A binder for RelE, an addiction module toxin from Alphaproteobacteria, faces a site of mixed chemistry. A helical face sets small and greasy side chains among acidic and polar ones, while nearby strands offer backbone groups for hydrogen bonding. The binder, here a nanobody, has to cover the greasy parts without leaving polar groups buried and unpaired.

Target sequence: MDKAPVHTVVATLAFQKRAKALGVSEAELNAIYDLYQSNPGFGKVEPRTGGLRKGRVAKAATGKSGGYRVFSFFADAANPVFLLWMIDKTDDDSLTGEQKNAFKAALAKLKKELRK

Starting nanobody: QVQLQESGGGLVQAGGSLRLSCKASGITFRIKPMTWYRQAPGKERELVALINSEGAIITVDSVKGRFTISRDNVQNTVYLEMNNLKPEDTAVYYCNAGLFGVRVFYWGQGTQVTVSS

Predicted complex (target, then binder):
């Protein structure tokens, strides 16, 4: 039996605005934060994004079939996990090529800031 | 001081059901999320389902519709109802809990689930 530290989660303003636009409840949002606090590397790296992870979570509530895709960046345990974007599975299952390119550029900049 | 004890694992045939329990003791702060993880031989530990203090639930796609997480805040216990079990569900299942105001998560020792074909 062991203990593990609570990891720091940074939800960007873009993520917060996106979650609100999708109608994600405060309780659901807190559960997503709880998830990344305990599992900062959740999800798989999307190709050609420079390290963007896509986490697939299913909804259990509201009588509506579906789930969310949470996009995050986690460089290592010494750094926060960043929550960057979110999509509802009913709208799309992944990012467009244009979005992936934009995130690749944004992550390149973020990685430079973390190296300091 | 804080201890998590899993129970309810065992051997079951494919298509069968099991109910796991995890009881938290030694609690001095309110429990925030309670989570089930699993680890199959040779694989990394992976999240299965989470339920937070507000009752919001996250499950991973691979168990959607088959596993149900619930909690009893009076008993400080989390449950995982596992239905339509498949051989790929074979793993050690671990309970994990966070507490409000505490900067660590606590782990249980795990309970073995074995699903035969």
């Amino acid at each position: 039996m062991d203990k593990a530290p609570v990891h720091t989660v940074v939800a960007t303003l873009a993520f917060q605005k996106r979650a609100k636009a999708l109608g994600v409840s405060e309780a659901e949002l807190n559960a997503i934060y709880d998830l990344y606090q305990s599992n900062p590397g959740f999800g798989k790296v999307e190709p050609r994004t420079g390290g963007l992870r896509k986490g697939r979570v299913a909804k259990a509530a509201t009588g509506k079939s579906g789930g969310y895709r949470v996009f995050s960046f986690f460089a290592d345990a010494a750094n926060p996990v960043f929550l960057l974007w979110m999509i509802d599975k009913t709208d799309d299952d992944s990012l467009t090529g244009e979005q992936k390119n934009a995130f690749k550029a944004a992550l390149a900049k973020l990685k430079k800031e973390l190296r300091k | 001081q804080v201890q998590l004890q899993e129970s309810g694992g065992g051997l079951v045939q494919a298509g069968g059901s099991l109910r796991l329990s995890c009881k938290a003791s030694g609690i001095t702060f309110r429990i925030k999320p309670m989570t089930w993880y699993r680890q199959a031989p040779g694989k990394e530990r992976e999240l299965v389902a989470l339920i937070n203090s507000e009752g919001a639930i996250i499950t991973v796609d691979s168990v959607k519709g088959r596993f149900t997480i619930s909690r009893d805040n009076v008993q400080n216990t989390v449950y995982l109802e596992m239905n339509n079990l498949k051989p790929e569900d074979t793993a050690v299942y671990y309970c994990n809990a966070g507490l409000f105001g505490v900067r660590v998560f606590y782990w249980g020792q795990g309970t073995q689930v074995t699903v035969s074909s």

Every structure here is computed, and every gain, loss or tie is an estimate from computation, not a measurement. Residues are numbered sequentially along each chain, not by an antibody scheme.

In the starting model, CDR1 and CDR2 meet the target helix running from A27 to S38, with binder K32 forming a salt bridge to target D34. CDR3 pairs its backbone with the target's N-terminal strand, and framework D61 forms a salt bridge to target R69. Each round makes substitutions in the nanobody and compares the variant with the incumbent, the best design so far.

Problem 1. In CDR2, A56 rests on target A27, and I57 only grazes target A58 and A60. In CDR3, Y106 lies against target K3. What do A56S, I57T and Y106L do together?

Solution. The variant comes out far behind in the prediction, with no reliable binding pose. Added hydroxyls may be costly near the target's alanines, or the lost ring may matter, but the effects cannot be separated.

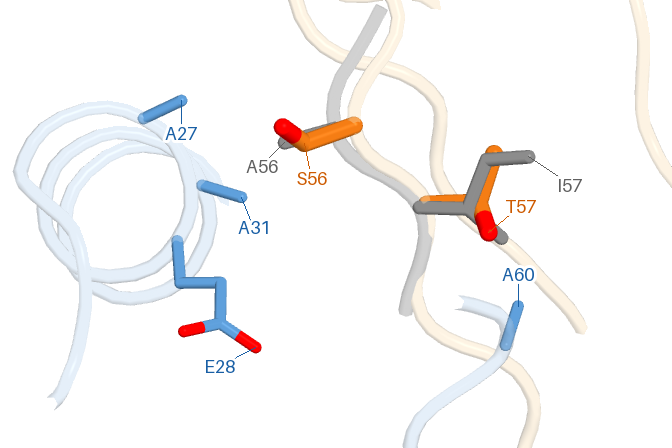
A56S and I57T, overlaid on the incumbent's pose near target A27, E28, A31 and A60, with old side chains gray, new ones orange and target residues blue. In every panel, a dashed line is a polar contact in that particular model; a bond that most other predictions lack is treated as absent in the text.

Problem 2. T59 in CDR2 makes a backbone hydrogen bond with target A58, and V104 in CDR3 touches target K3 and A4. How does T59E with V104W fare?

Solution. It ranks better and becomes the incumbent. E59 keeps the backbone bond and also leans on A58, while W104 extends its reach to target P5, although binder V60 leaves target F42. A broad indole plausibly covers the strand better than valine, but either substitution could be responsible.

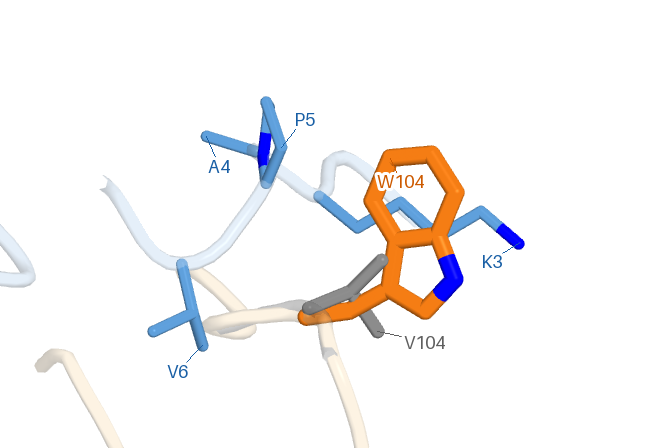
V104W beside target K3, A4, P5 and V6.

Problem 3. P33 in CDR1 touches target D34, and L50 in CDR2 sits against target A31, D34 and L35. What follows from P33T with L50S?

Solution. A large predicted loss follows, and no dependable pose emerges. Serine probably leaves a gap where leucine covers the helix, though replacing the proline may also contribute.

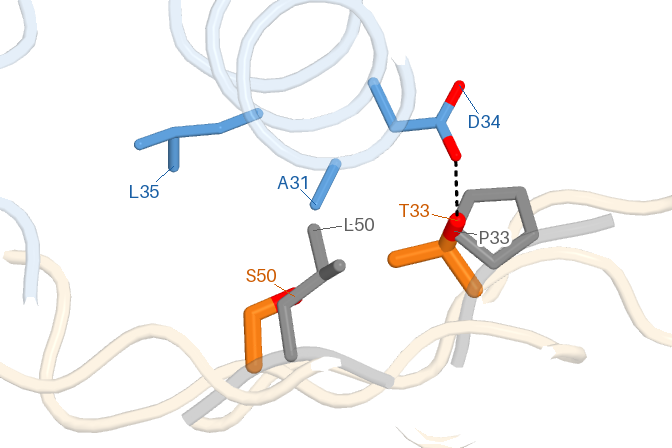
L50S and P33T near target A31, D34 and L35.

Problem 4. E54 in CDR2 contacts target A27 and N30, hydrogen bonding to the latter, while W104 covers target K3, A4 and P5. Where do E54S and W104Y leave the design?

Solution. It falls far behind, and the model cannot place it with confidence. Serine may be too short to reach N30, and tyrosine offers less surface than tryptophan.

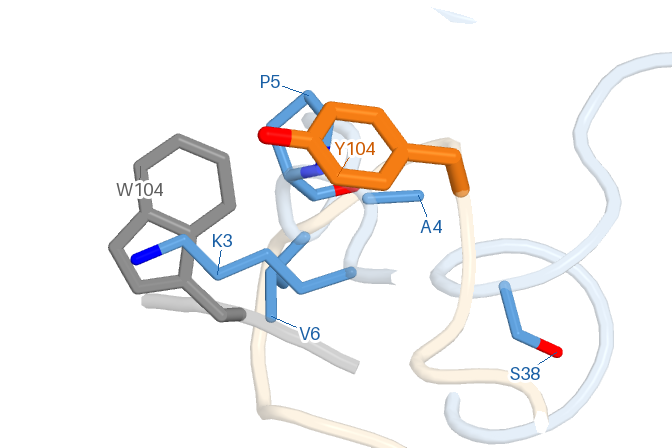
W104Y, overlaid on the incumbent's pose by target K3, A4, P5, V6 and S38.

Problem 5. Next to W104, F105 bonds to the backbone of target A4 and touches target V6, Q37 and S38. What is the effect of W104V with F105M?

Solution. The pair ranks much worse. V104 touches only K3, and M105 keeps the backbone bond, V6 and S38 but lets go of Q37. Giving up both rings likely thins the packing where the target's strand meets its helix.

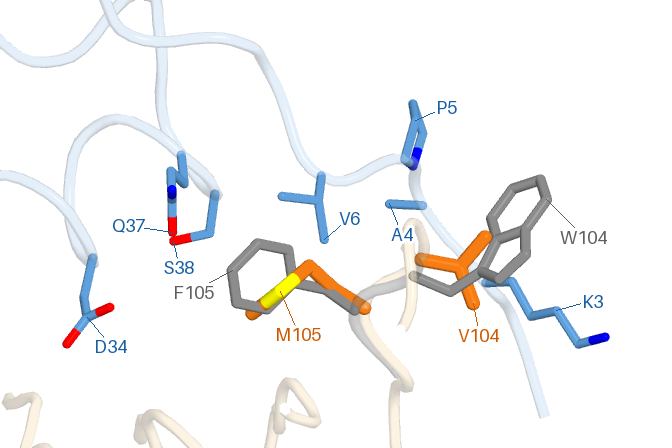
F105M and W104V among target K3 to V6, D34, Q37 and S38.

Problem 6. A56 touches only target A27, and W104 spans target K3 to P5. How does A56Y with W104F compare?

Solution. The predicted loss is large. F104 keeps the same partners, and Y56 adds target E28 and A31, with a hydrogen bond to E28. Binder Y37 also bonds to target N39. However, binder L50 and N52 lose A31, and binder L47 loses target F42. The tyrosine may wedge its neighbours off the helix, so new contacts need not mean a better fit.

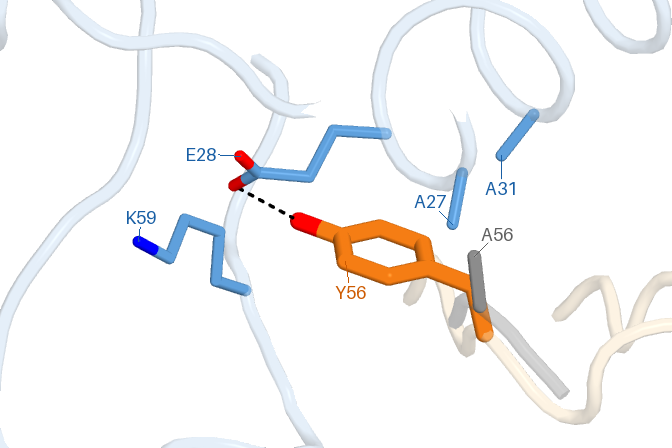
A56Y near target A27, E28, A31 and K59.

Problem 7. With A56 on target A27 and F105 against target V6, Q37 and S38, what happens under A56N and F105L?

Solution. The design ranks far worse and has no trustworthy pose. Asparagine may crowd the helix, or leucine may fit poorly in a space that holds a flat ring.

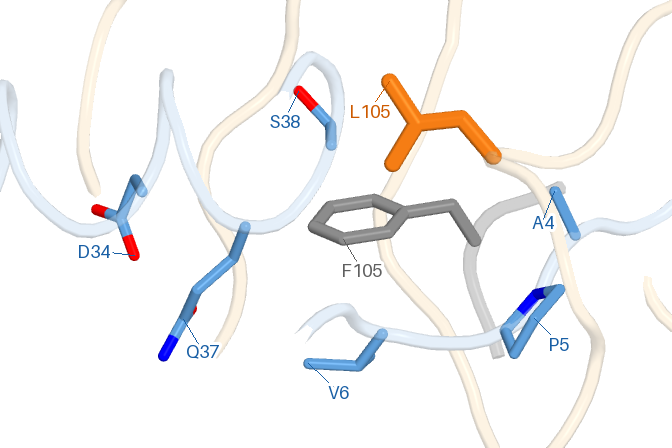
F105L, overlaid on the incumbent's pose by target A4 to V6, D34, Q37 and S38.

Problem 8. In CDR2, N52 touches target A31 and hydrogen bonds to target D34 and the A27 backbone. I58 nestles among target A31, I32, L35 and V57. What do N52Q and I58R bring?

Solution. They bring a large predicted loss, with no settled pose. Arginine puts a charge into a hydrophobic patch, and glutamine's extra carbon could misplace the amide. Either might suffice.

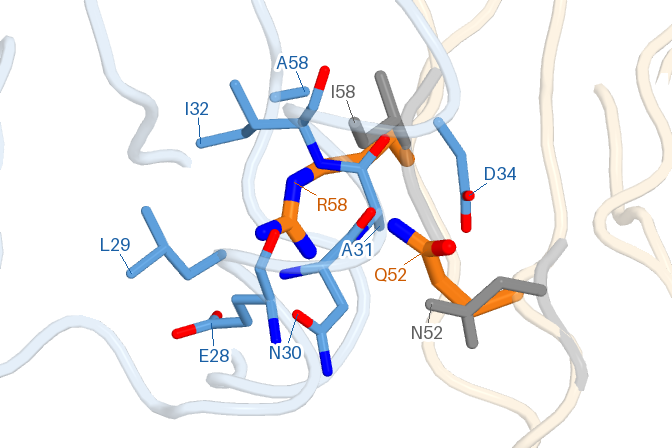
I58R and N52Q, overlaid on the incumbent's pose by target E28 to I32, D34 and A58.

Problem 9. E54 bonds to target N30, A56 touches target A27, and Y106 lies on target M1 and K3. How do E54M, A56T and Y106M perform?

Solution. Together they come out far behind, and the pose is uncertain. Methionine cannot reproduce glutamate's hydrogen bond, and branched threonine may be cramped at 56, though no single cause is established.

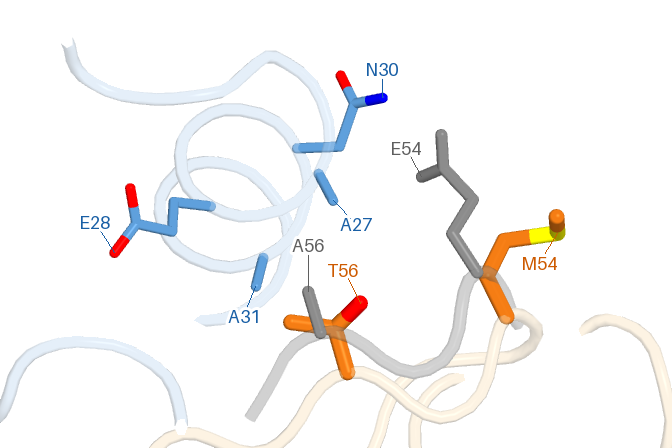
A56T and E54M near target A27, E28, N30 and A31.

Problem 10. R103 in CDR3 makes a backbone-to-backbone hydrogen bond with target V6. What does R103S do on its own?

Solution. It ranks much worse. The backbone bond survives, while binder L47 loses target F42 and binder E54 packs less against target N30. The local contacts do not explain the result, though arginine's charge or its influence on loop shape might.

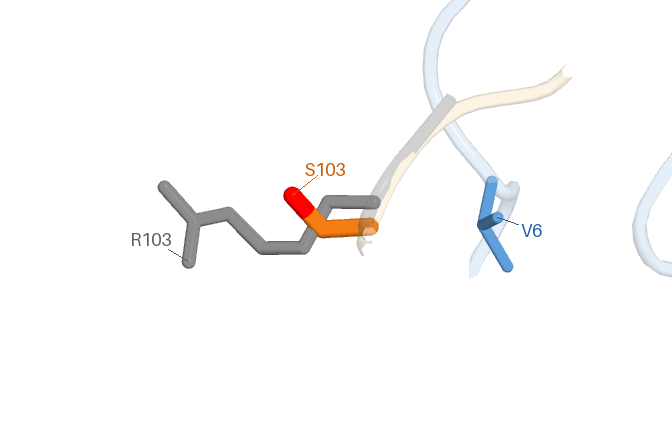
R103S beside target V6.

Problem 11. P33 touches target D34, and L50 covers target A31, D34 and L35. What comes of pairing P33N with L50S?

Solution. Again the variant lands far behind, without a credible pose. L50S is shared with round 3, which casts suspicion on the lost leucine, but both rounds also put a small polar residue at 33.

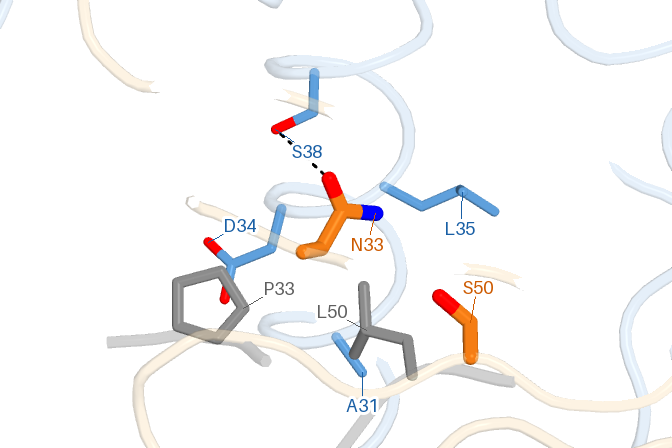
L50S and P33N near target A31, D34, L35 and S38.

Problem 12. F29 in CDR1 has no lasting contact with the target, whereas F105 touches target V6, Q37 and S38. How does F29N with F105M rank?

Solution. It ranks far worse. N29 also stays clear, and M105 again misses Q37, although binder Q109 gains a hydrogen bond to target D2. Methionine at 105, shared with round 5, is the likelier cause, but N29 could alter its loop.

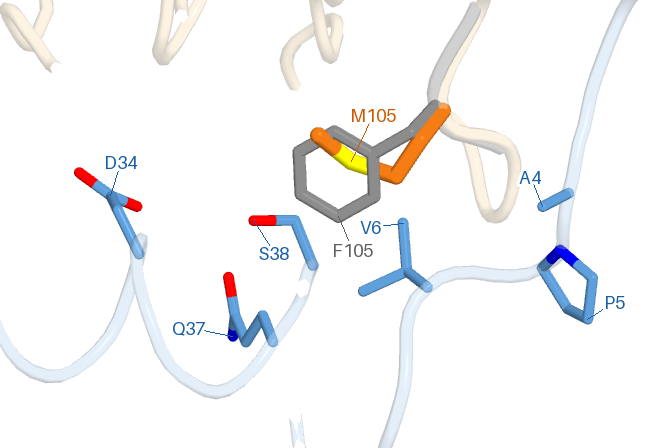
F105M among target A4 to V6, D34, Q37 and S38.

Problem 13. N52 sits on target A31 and bonds to target D34 and the A27 backbone. What does N52R alone do?

Solution. The prediction puts it far behind and finds no convincing pose. Although arginine could in principle pair with D34, it is probably too long for a spot where a short amide fits close against the helix.

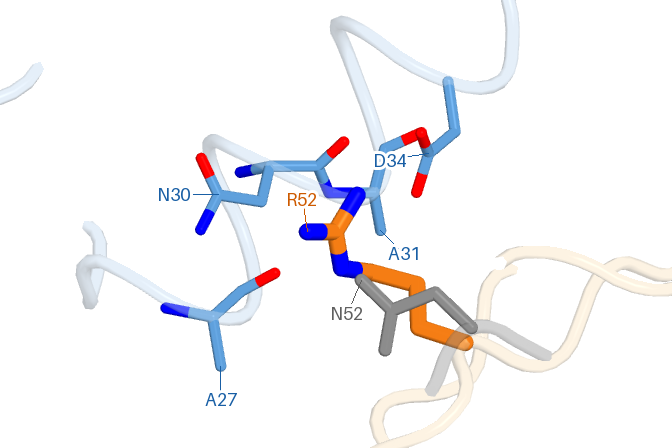
N52R, overlaid on the incumbent's pose by target A27, N30, A31 and D34.

Problem 14. L50 lies against target A31, D34 and L35. What is the result of L50W alone?

Solution. The result is a large predicted loss, with the binder's placement left unresolved. Tryptophan is hydrophobic too, but likely too bulky here. Taken with the serine variants, this suggests a space sized for leucine.

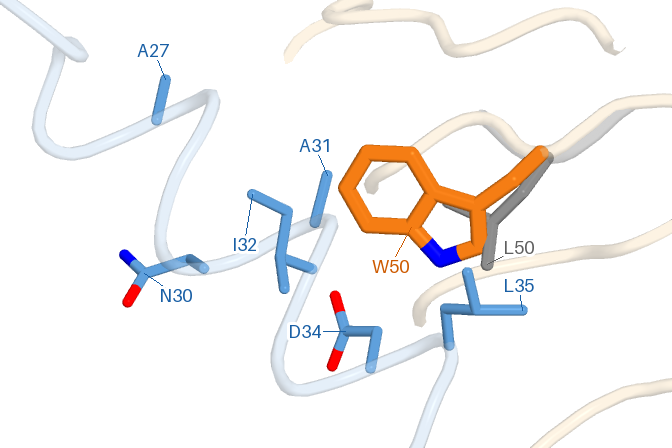
L50W, overlaid on the incumbent's pose by target A27, N30 to I32, D34 and L35.

Problem 15. P33 touches only target D34. What is the result of P33W alone?

Solution. It comes out ahead and joins T59E and V104W in the incumbent. W33 stretches across target D34, Q37 and S38. Binder F105 trades Q37 for packing on target A4 and P5, and binder Y37 moves its hydrogen bond from target S38 to N39. The indole probably fills room at the helix end that proline leaves open.

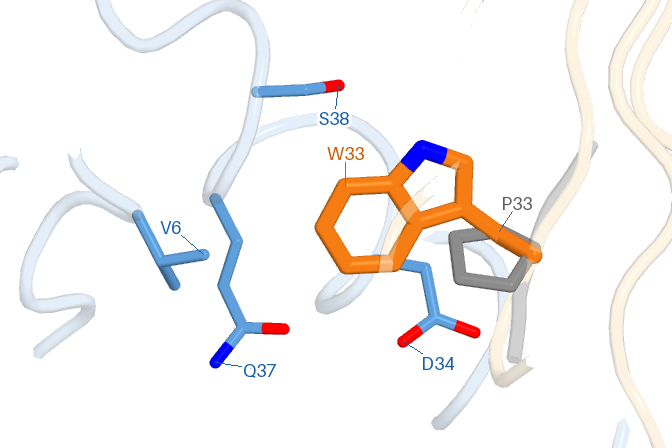
P33W beside target V6, D34, Q37 and S38.

Problem 16. F29 makes no steady contact, and I58 sits among target A31, I32, L35 and V57. F105 now touches target A4, P5, V6 and S38. What do F29G, I58L and F105H do together?

Solution. They give a predicted gain, and all three are carried forward. G29 stays off the target, L58 keeps the same hydrophobic partners, and H105 retains the backbone bond and all its neighbours except P5. Binder K64 picks up packing on target A58. Histidine's flat, polar ring may suit the border with S38, but the contacts change little and single out no cause.

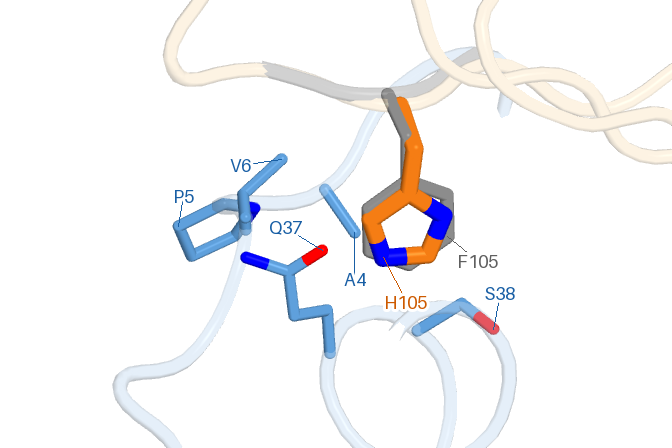
F105H among target A4, P5, V6, Q37 and S38.

Problem 17. Y106 rests against target K3. How does Y106F compare?

Solution. It ranks about level, so the incumbent stays. F106 touches K3 just as tyrosine does, suggesting that the hydroxyl contributes little.

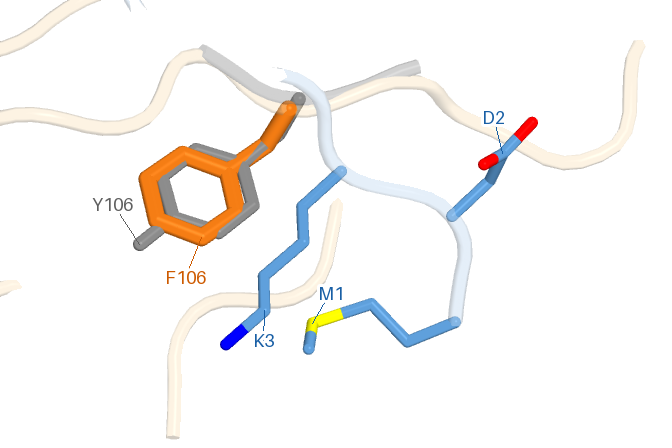
Y106F beside target M1, D2 and K3.

The best design overall is that of round 16, carrying F29G, P33W, I58L, T59E, V104W and F105H. It ranks far better than the start, and its interface is predicted with confidence.

Final nanobody: QVQLQESGGGLVQAGGSLRLSCKASGITGRIKWMTWYRQAPGKERELVALINSEGAILEVDSVKGRFTISRDNVQNTVYLEMNNLKPEDTAVYYCNAGLFGVRWHYWGQGTQVTVSS

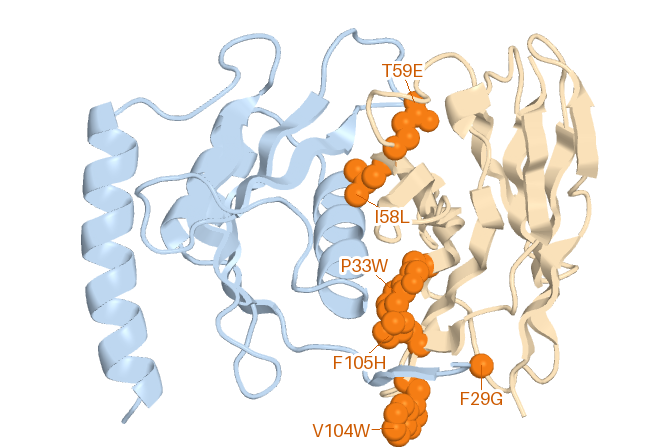
The whole final complex, with the target pale blue, the binder pale orange and side chains that differ from the start as orange spheres.

Against the target's helix, the predictions favor a close fit: medium aliphatic side chains at binder positions 50 and 58, a short amide at 52 and alanine at 56. They also favor tryptophan at 33, where the helix end appears to have room, the one gain traced to a single substitution. The best design keeps polar partners around this core, with binder K32 meeting target D34, binder E54 meeting target N30 and binder D61 meeting target R69.

Along the target's N-terminal strand, the favored CDR3 keeps its backbone hydrogen bonds and carries arginine at 103, tryptophan at 104, histidine or phenylalanine at 105, and tyrosine or phenylalanine at 106.

The clearest things to avoid, each tested alone, are tryptophan at 50, arginine at 52 and serine at 103. With less certainty, since they come only in combinations, the predictions also disfavor serine at 50, loss of glutamate at 54, anything larger than alanine at 56, a charge at 58, smaller side chains at 104 and non-aromatic ones at 105.